The target was the flagellar protein FliT from Nitrosomonas.

Target sequence: MDEAQIISTYKAILAITHKMLKAAQENDGKRLFSLEQECKKLTHALIANPPQQPLSAEMQKKRIEIIHQILACDAKIRAITEPWMTHLQNLLTHAHKHIN

The site lay on FliT's helices and mixed hydrophobic side chains with charged and polar ones. The binder was a 123-residue nanobody, numbered sequentially along its chain rather than by an antibody scheme.

Starting nanobody: EVQLLESGGGEVQPGGSLRLSCAASGFTFGSYAMSWYRQAPGKQREWVSTIYSDGSTYYAESVKGRFTISRDNAKNTLYLQMSSLRAEDTAVYYCAKPPTLFIPIDNPELIYWGQGTLVTVKP

Backbone model:
Amino acid sequence: MDEAQIISTYKAILAITHKMLKAAQENDGKRLFSLEQECKKLTHALIANPPQQPLSAEMQKKRIEIIHQILACDAKIRAITEPWMTHLQNLLTHAHKHIN
Amino acid sequence: EVQLLESGGGEVQPGGSLRLSCAASGFTFGSYAMSWYRQAPGKQREWVSTIYSDGSTYYAESVKGRFTISRDNAKNTLYLQMSSLRAEDTAVYYCAKPPTLFIPIDNPELIYWGQGTLVTVKP
């Protein structure tokens, strides 16, 4: 991929992560799952098609700024979704051990 | 603390097979995509394969049809079954966890790496 394609792909991923955050905040698990699949396709495109030459310093800085925004958004999504996963695991564990 | 411990590397003849394992701890293993990377002497670390939480798999073109990635979420273990091995597969193989649930960050400073396991394919 060239520099413009890489930056465009990161911008598309960021847009999807914003939608995922909204879906998580609305407890819309079906939409969250669908958006995860869209994100997977874009992330695989980056992995499978690495740049032929290093990004310019300007583009590298832009990529890093986008990555930081993605990471911040992902952290907010996890903060919403992780407690539900922990709660479900606790329920399953207690169902096997609960006497009452 | 994220911990990744690879094992199963060794010496093998061309055309042979090996199975690599990666024991993971310190995070919710089943929620993350997991990857294998490799680094041959004098080369940059390169992506080999990724398995997502839903079980879908992706492979570098150089290993398609020869390598199979899998996971056992109950054992928090990632696997790489390698077959039809070639001299060019000689490398240190690394288990990798991305910093996010979904995004393969191509910045190696943000990836959690294991210590690596050496695979040598002798001529």
């Amino acid at each position: 991929m060239d520099e413009a394609q890489i930056i465009s792909t990161y911008k598309a991923i960021l847009a999807i992560t914003h939608k995922m955050l909204k879906a998580a905040q609305e407890n819309d698990g079906k939409r969250l799952f669908s958006l995860e699949q869209e994100c997977k396709k874009l992330t695989h495109a980056l992995i499978a098609n690495p740049p032929q030459q290093p990004l310019s310093a300007e583009m590298q800085k832009k990529r890093i700024e986008i990555i930081h925004q993605i990471l911040a958004c992902d952290a907010k999504i996890r903060a919403i979704t992780e407690p539900w996963m922990t709660h479900l695991q606790n329920l399953l564990t207690h169902a096997h051990k609960h006497i009452n | 603390e994220v911990q990744l411990l690879e094992s199963g590397g060794g010496e093998v003849q061309p055309g042979g097979s090996l199975r690599l394992s990666c024991a993971a701890s310190g995070f919710t293993f089943g929620s993350y995509a997991m990857s294998w990377y490799r680094q041959a002497p004098g080369k940059q670390r390169e992506w080999v394969s990724t398995i997502y939480s839903d079980g879908s798999t992706y492979y570098a073109e150089s290993v398609k049809g020869r390598f199979t990635i899998s996971r056992d979420n109950a054992k928090n273990t990632l696997y790489l079954q390698m077959s039809s091995l070639r001299a060019e597969d000689t490398a240190v193989y690394y288990c990798a966890k991305p910093p996010t649930l979904f995004i393969p960050i191509d910045n190696p400073e943000l990836i959690y790496w294991g210590q690596g396991t050496l695979v040598t394919v002798k001529p």

At the start, the binder's CDR2 loop lay against FliT Lys40 and His44, while CDR3 reached FliT Met20, Ile67, Ile70 and Leu71, among others. All structures and binding effects here came from computation, not measurement. Each mutant was made from the best design so far, called the reference.

## Mutant 1: Tyr32His/Tyr52Ile

Per the model, Tyr32His/Tyr52Ile probably lowered affinity for FliT sharply. In the reference, CDR1 Tyr32 hydrogen-bonded to FliT Arg78, and CDR2 Tyr52 rested against FliT Lys40. The mutant could not be placed reliably, so its contacts were unknown, and neither mutation could be blamed alone.

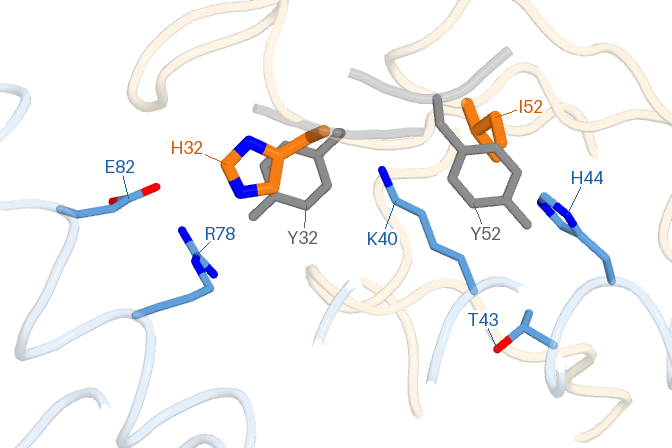
Tyr32His/Tyr52Ile near FliT Lys40, His44 and Arg78, with old side chains gray, new ones orange and target residues blue. Dashes in these pictures mark polar contacts in a single prediction; the discussion ignores those that don't recur across predictions.

## Mutant 2: Tyr52Asn/Thr100Gly

Tyr52Asn/Thr100Gly was predicted to impair recognition of FliT. It removed both the ring beside FliT Lys40 and the CDR3 threonine side chain that lay against FliT Leu71 and Asp74. Glycine may also have loosened the loop, but there was no dependable structure to check.

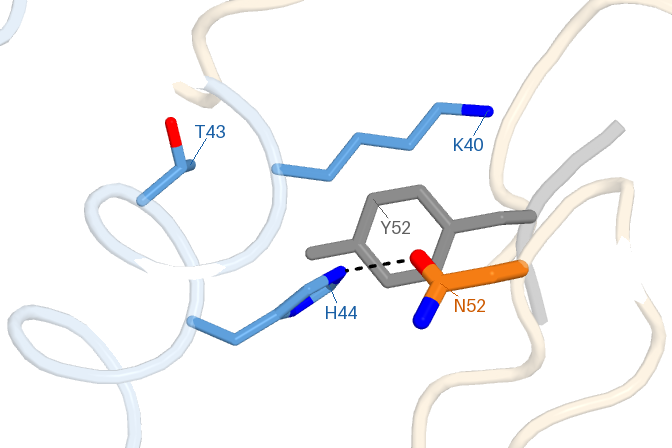
Tyr52Asn beside FliT Lys40, Thr43 and His44.

## Mutant 3: Tyr52Arg/Asp106Val

Judged against the reference, Tyr52Arg/Asp106Val conferred greatly diminished predicted binding. The modelled complex was uncertain. Arginine may have been repelled by FliT Lys40, and a valine side chain could not replace the hydrogen bond from binder Asp106 to FliT Tyr10.

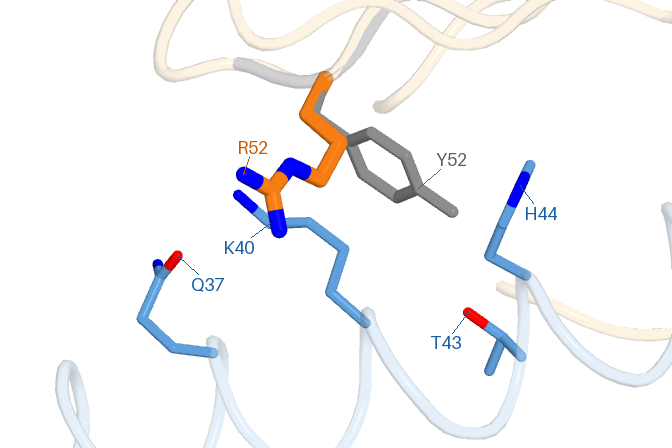
Tyr52Arg laid onto the reference pose, near FliT Gln37, Lys40 and His44.

## Mutant 4: Tyr52Thr/Phe102Ala

In the model, Tyr52Thr/Phe102Ala probably weakened affinity severely. CDR3 Phe102 had nestled against FliT Met20 and Glu36, with its backbone hydrogen-bonded to FliT Thr43. Taking an aromatic ring from each of two loops plausibly cost packing, though no trustworthy pose emerged.

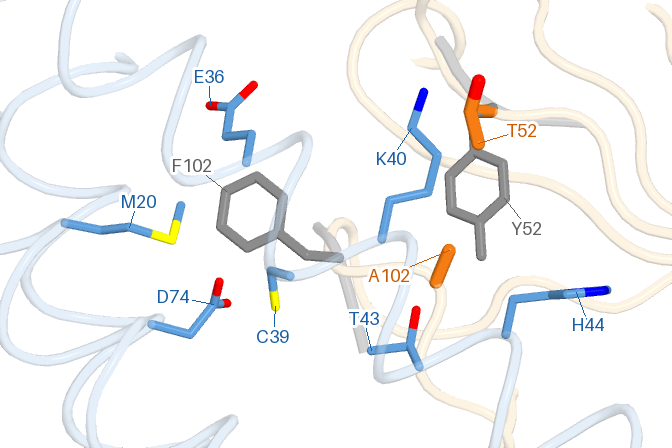
Tyr52Thr/Phe102Ala laid onto the reference pose, near FliT Met20, Glu36 and Lys40.

## Mutant 5: Tyr32Glu

Per the model, Tyr32Glu probably left recognition of FliT intact. The hydrogen bond to FliT Arg78 became a salt bridge, but binder Leu101 lost its packing against that same arginine. The gain and loss may have cancelled, and the mutation was not kept.

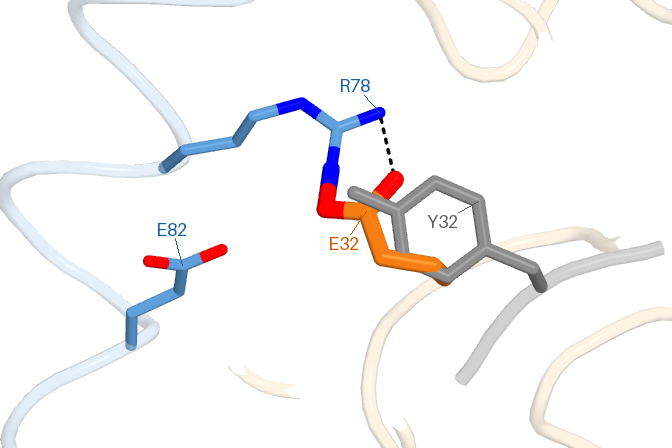
Tyr32Glu beside FliT Arg78 and Glu82.

## Mutant 6: Ile103Tyr

Ile103Tyr conferred essentially no change in computed binding. This CDR3 position exchanged contact with FliT Ile70 for contact with FliT Ile67, one helical turn away. One hydrophobic contact apparently stood in for another, and isoleucine stayed.

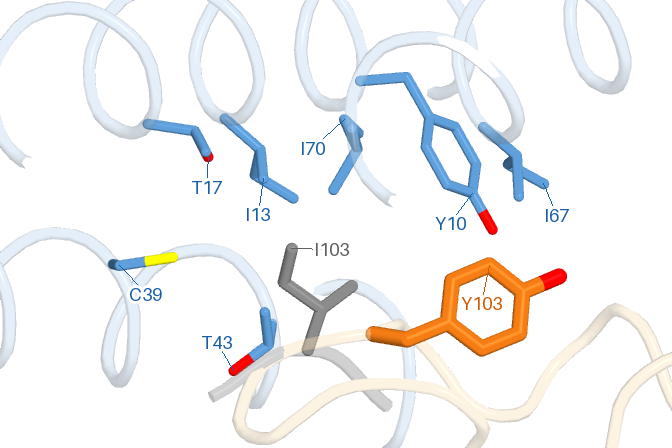
Ile103Tyr among FliT Thr17, Cys39, Ile67 and Ile70.

## Mutant 7: Ser56Arg

Ser56Arg was predicted to lower affinity greatly. The small CDR2 serine had hydrogen-bonded to FliT Lys40, whereas the mutant found no convincing placement. A long, positive side chain was probably a poor neighbour for that lysine, which also formed a salt bridge with binder Asp54.

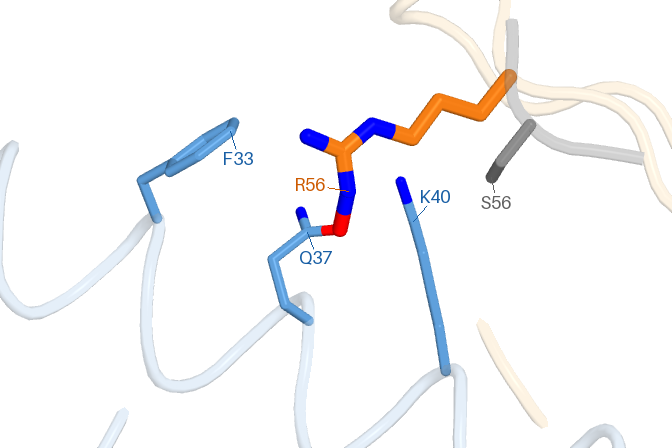
Ser56Arg near FliT Phe33, Gln37 and Lys40.

## Mutant 8: Tyr52Ser

Per the model, Tyr52Ser probably impaired recognition severely. No reliable complex resulted, and this time the loss could be traced to binder position 52 alone. Serine kept a hydroxyl but presumably lacked the reach and broad surface that tyrosine laid against FliT Lys40.

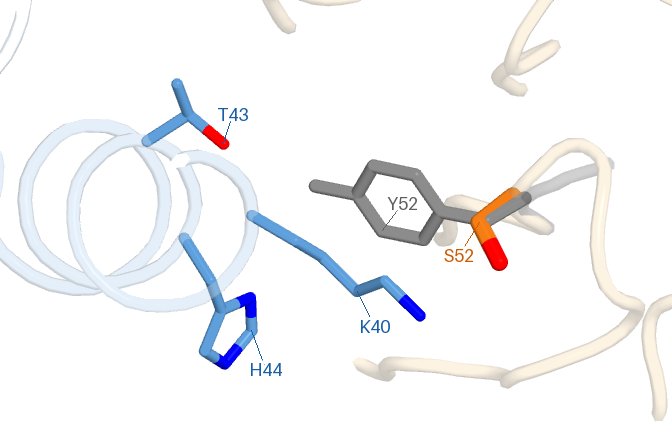
Tyr52Ser laid onto the reference pose, beside FliT Lys40, Thr43 and His44.

## Mutant 9: Asn107Asp

Judged against the reference, Asn107Asp conferred improved predicted binding. The CDR3 asparagine had made no consistent contact with the target, while aspartate formed a salt bridge with FliT Arg63. The two side chains are nearly the same size, so charge was the likely cause. This mutant became the reference.

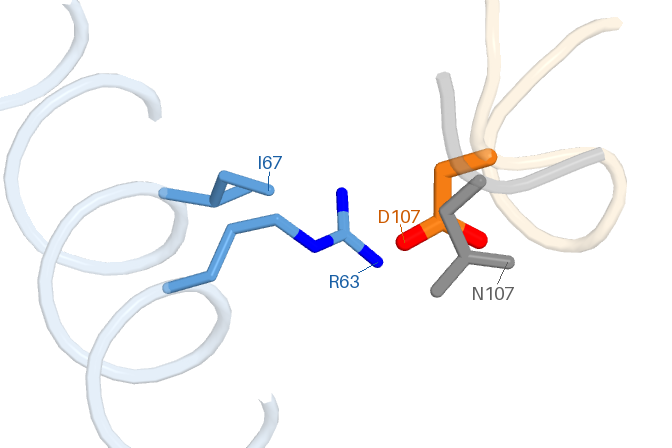
Asn107Asp beside FliT Arg63 and Ile67.

## Mutant 10: Pro99Glu

In the model, Pro99Glu probably did not alter affinity. The CDR3 proline had leaned on FliT Leu71, whereas glutamate only grazed FliT Arg78. Binder Ile105 gained contact with FliT Ile70, perhaps offsetting the lost packing. The reference was unchanged.

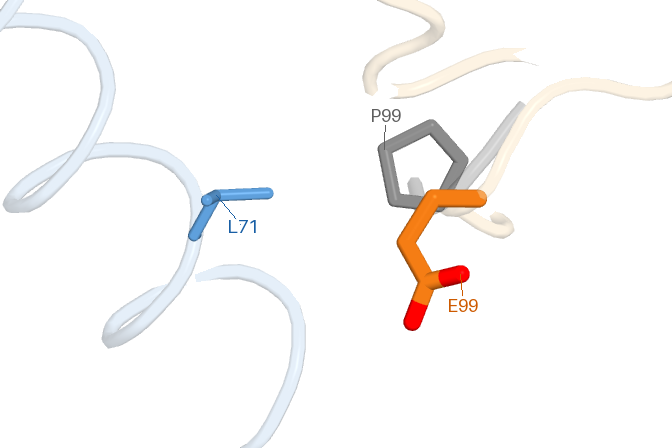
Pro99Glu beside FliT Leu71.

## Mutant 11: Phe102Trp/Pro104Val

Per the model, Phe102Trp/Pro104Val probably enhanced recognition of FliT. Tryptophan kept phenylalanine's contacts with FliT Met20 and Glu36 and extended to FliT Leu32, Ile77 and Thr81. It also hydrogen-bonded to that threonine and, through its backbone, to FliT Asp74. Valine settled against FliT Thr43, which proline had only brushed in the reference, and binder Ile105 gained contact with FliT Ile70.

The larger indole appeared to fill the space between helices better, while replacing proline may have let the loop adjust. Neither mutation was tested alone, and both were carried forward.

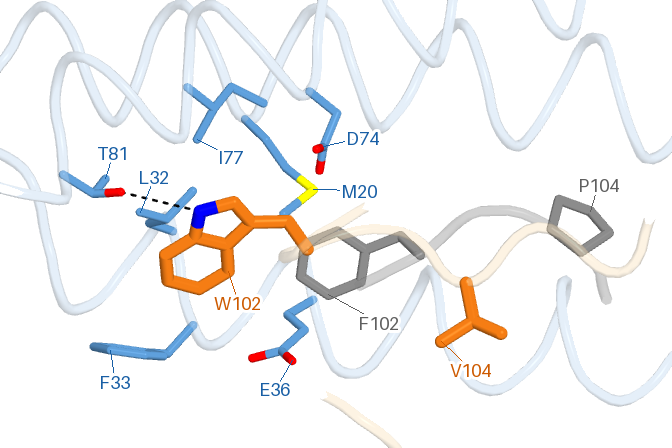
Phe102Trp/Pro104Val with the old binder laid onto the new pose, near FliT Met20, Leu32, Asp74, Ile77 and Thr81.

## Mutant 12: Leu101Ile/Ile103Leu

Against the new reference, Leu101Ile/Ile103Leu conferred diminished computed binding. Binder position 101 still touched FliT Arg78 but lost its backbone hydrogen bond to FliT Asp74. Binder Ile103 had contacted FliT Thr17, Met20, Cys39, Ile70 and Asp74, of which leucine retained only the cysteine.

Binder Trp102 also lost its hydrogen bonds, and binder Ile105 traded FliT Ile70 for Leu71. Merely moving side-chain branches seemed to unseat this stretch of CDR3, and the pair was dropped.

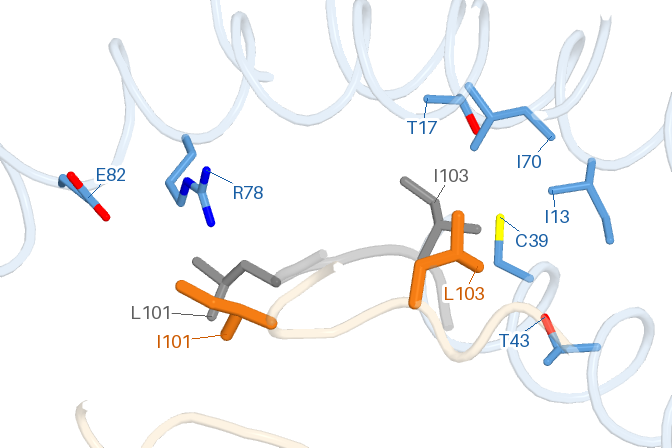
Leu101Ile/Ile103Leu near FliT Thr17, Cys39, Ile70 and Arg78.

## Mutant 13: Pro99Glu

Pro99Glu, now made alongside binder Trp102 and Val104, probably boosted affinity according to the model. Position 99 gave up its contact with FliT Leu71 and made a backbone hydrogen bond to FliT Arg78, while binder Leu110 took up packing against FliT Leu71.

No salt bridge appeared, so backbone freedom may have mattered more than charge. The mutation's earlier neutral result suggested that its value depended on the neighbouring loop residues. This mutant became the reference.

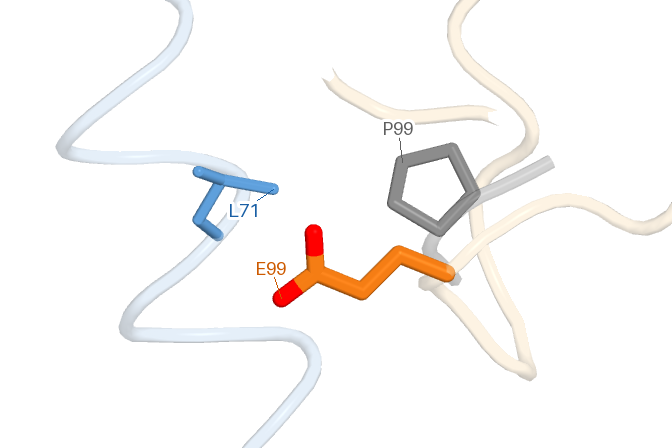
Pro99Glu shown with FliT Leu71.

## Mutant 14: Ile103Val

Ile103Val was predicted to leave recognition intact. Valine no longer packed against FliT Asp74 but kept the backbone hydrogen bond to it, along with contacts to FliT Thr17, Met20, Cys39 and Ile70. Sharing isoleucine's branching at the beta carbon may have preserved the fit. The reference retained isoleucine.

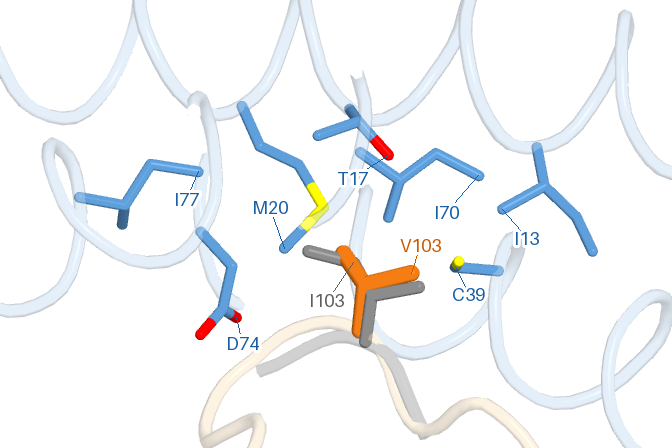
Ile103Val among FliT Thr17, Met20, Cys39, Ile70 and Asp74.

## Mutant 15: Tyr52Asp

Judged against the reference, Tyr52Asp conferred much weaker predicted binding. Tyrosine by now lay against FliT Lys40 and His44 and hydrogen-bonded to the histidine. Aspartate kept contact with the lysine and added a salt bridge to it, but lost the histidine.

Binder Thr50 also parted from FliT His44, and binder Asp54 and Ser56 lost their hydrogen bonds to FliT Gln37 and Lys40, respectively. Neither the salt bridge nor a new contact between binder Ile105 and FliT Tyr10 compensated, suggesting that the ring supported the whole CDR2 patch.

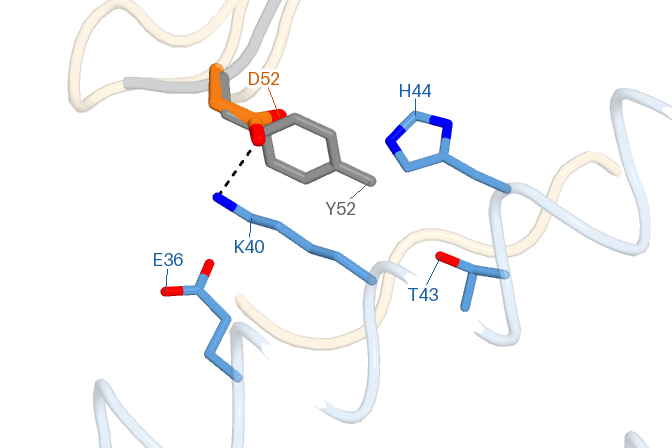
Tyr52Asp near FliT Glu36, Lys40, Thr43 and His44.

## Mutant 16: Tyr52Gln

Per the model, Tyr52Gln probably lowered affinity steeply. The mutant's pose was too uncertain to give contacts. Glutamine can form hydrogen bonds, but it presumably could not reproduce the ring's packing against FliT Lys40 and His44, and tyrosine stayed.

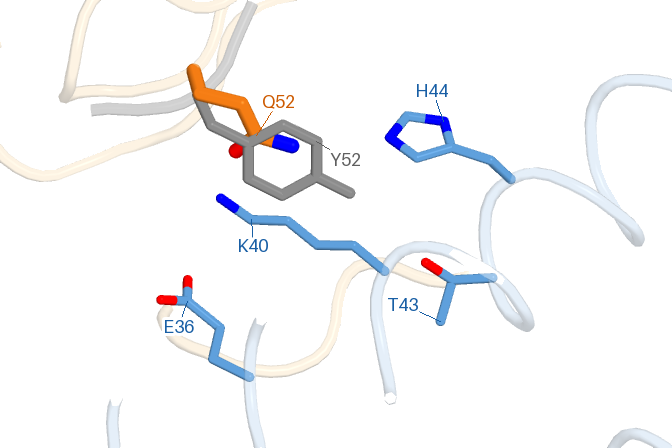
Tyr52Gln near FliT Glu36, Lys40, Thr43 and His44.

## Final design

The best design was mutant 13, carrying Pro99Glu/Phe102Trp/Pro104Val/Asn107Asp, all in CDR3. It was predicted to bind far better than the starting nanobody, and its interface was modelled with confidence.

Final sequence: EVQLLESGGGEVQPGGSLRLSCAASGFTFGSYAMSWYRQAPGKQREWVSTIYSDGSTYYAESVKGRFTISRDNAKNTLYLQMSSLRAEDTAVYYCAKPETLWIVIDDPELIYWGQGTLVTVKP

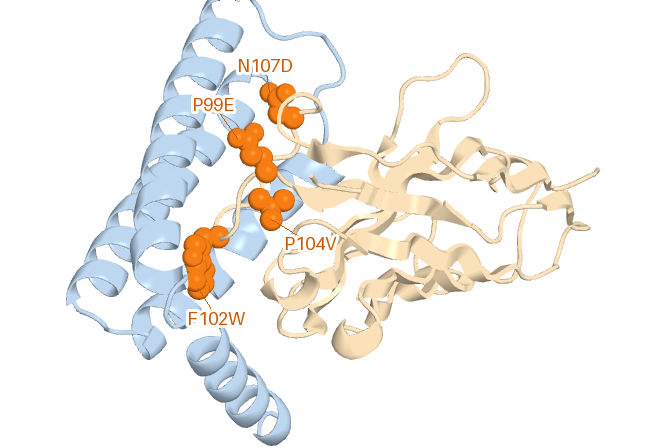
The final complex, with FliT pale blue, the binder pale orange and side chains that differ from the start as orange spheres.

## What FliT wanted from a binder

In CDR2, the predictions favored Tyr52 against FliT Lys40 and His44, with acidic Asp54 and small, polar Ser56 also engaging the lysine. They disfavored arginine at binder position 56 and every mutant that replaced Tyr52, although no other aromatic residue was tried there.

In CDR3, they favored a hydrophobic stretch held to FliT Asp74 by backbone hydrogen bonds. This comprised Leu101, a bulky Trp102 reaching FliT Met20, Leu32 and Ile77, and isoleucine or valine at 103, followed by Val104 against FliT Thr43. Around it, they favored aspartate at binder position 107 facing FliT Arg63, and glutamate at 99 once Trp102 and Val104 were present.

The predictions argued against disturbing that fit with Leu101Ile/Ile103Leu, and against trading packing for charge. A new salt bridge helped at binder position 107, which had no steady contact to lose, but brought no net gain at 32 and came with a large loss at 52.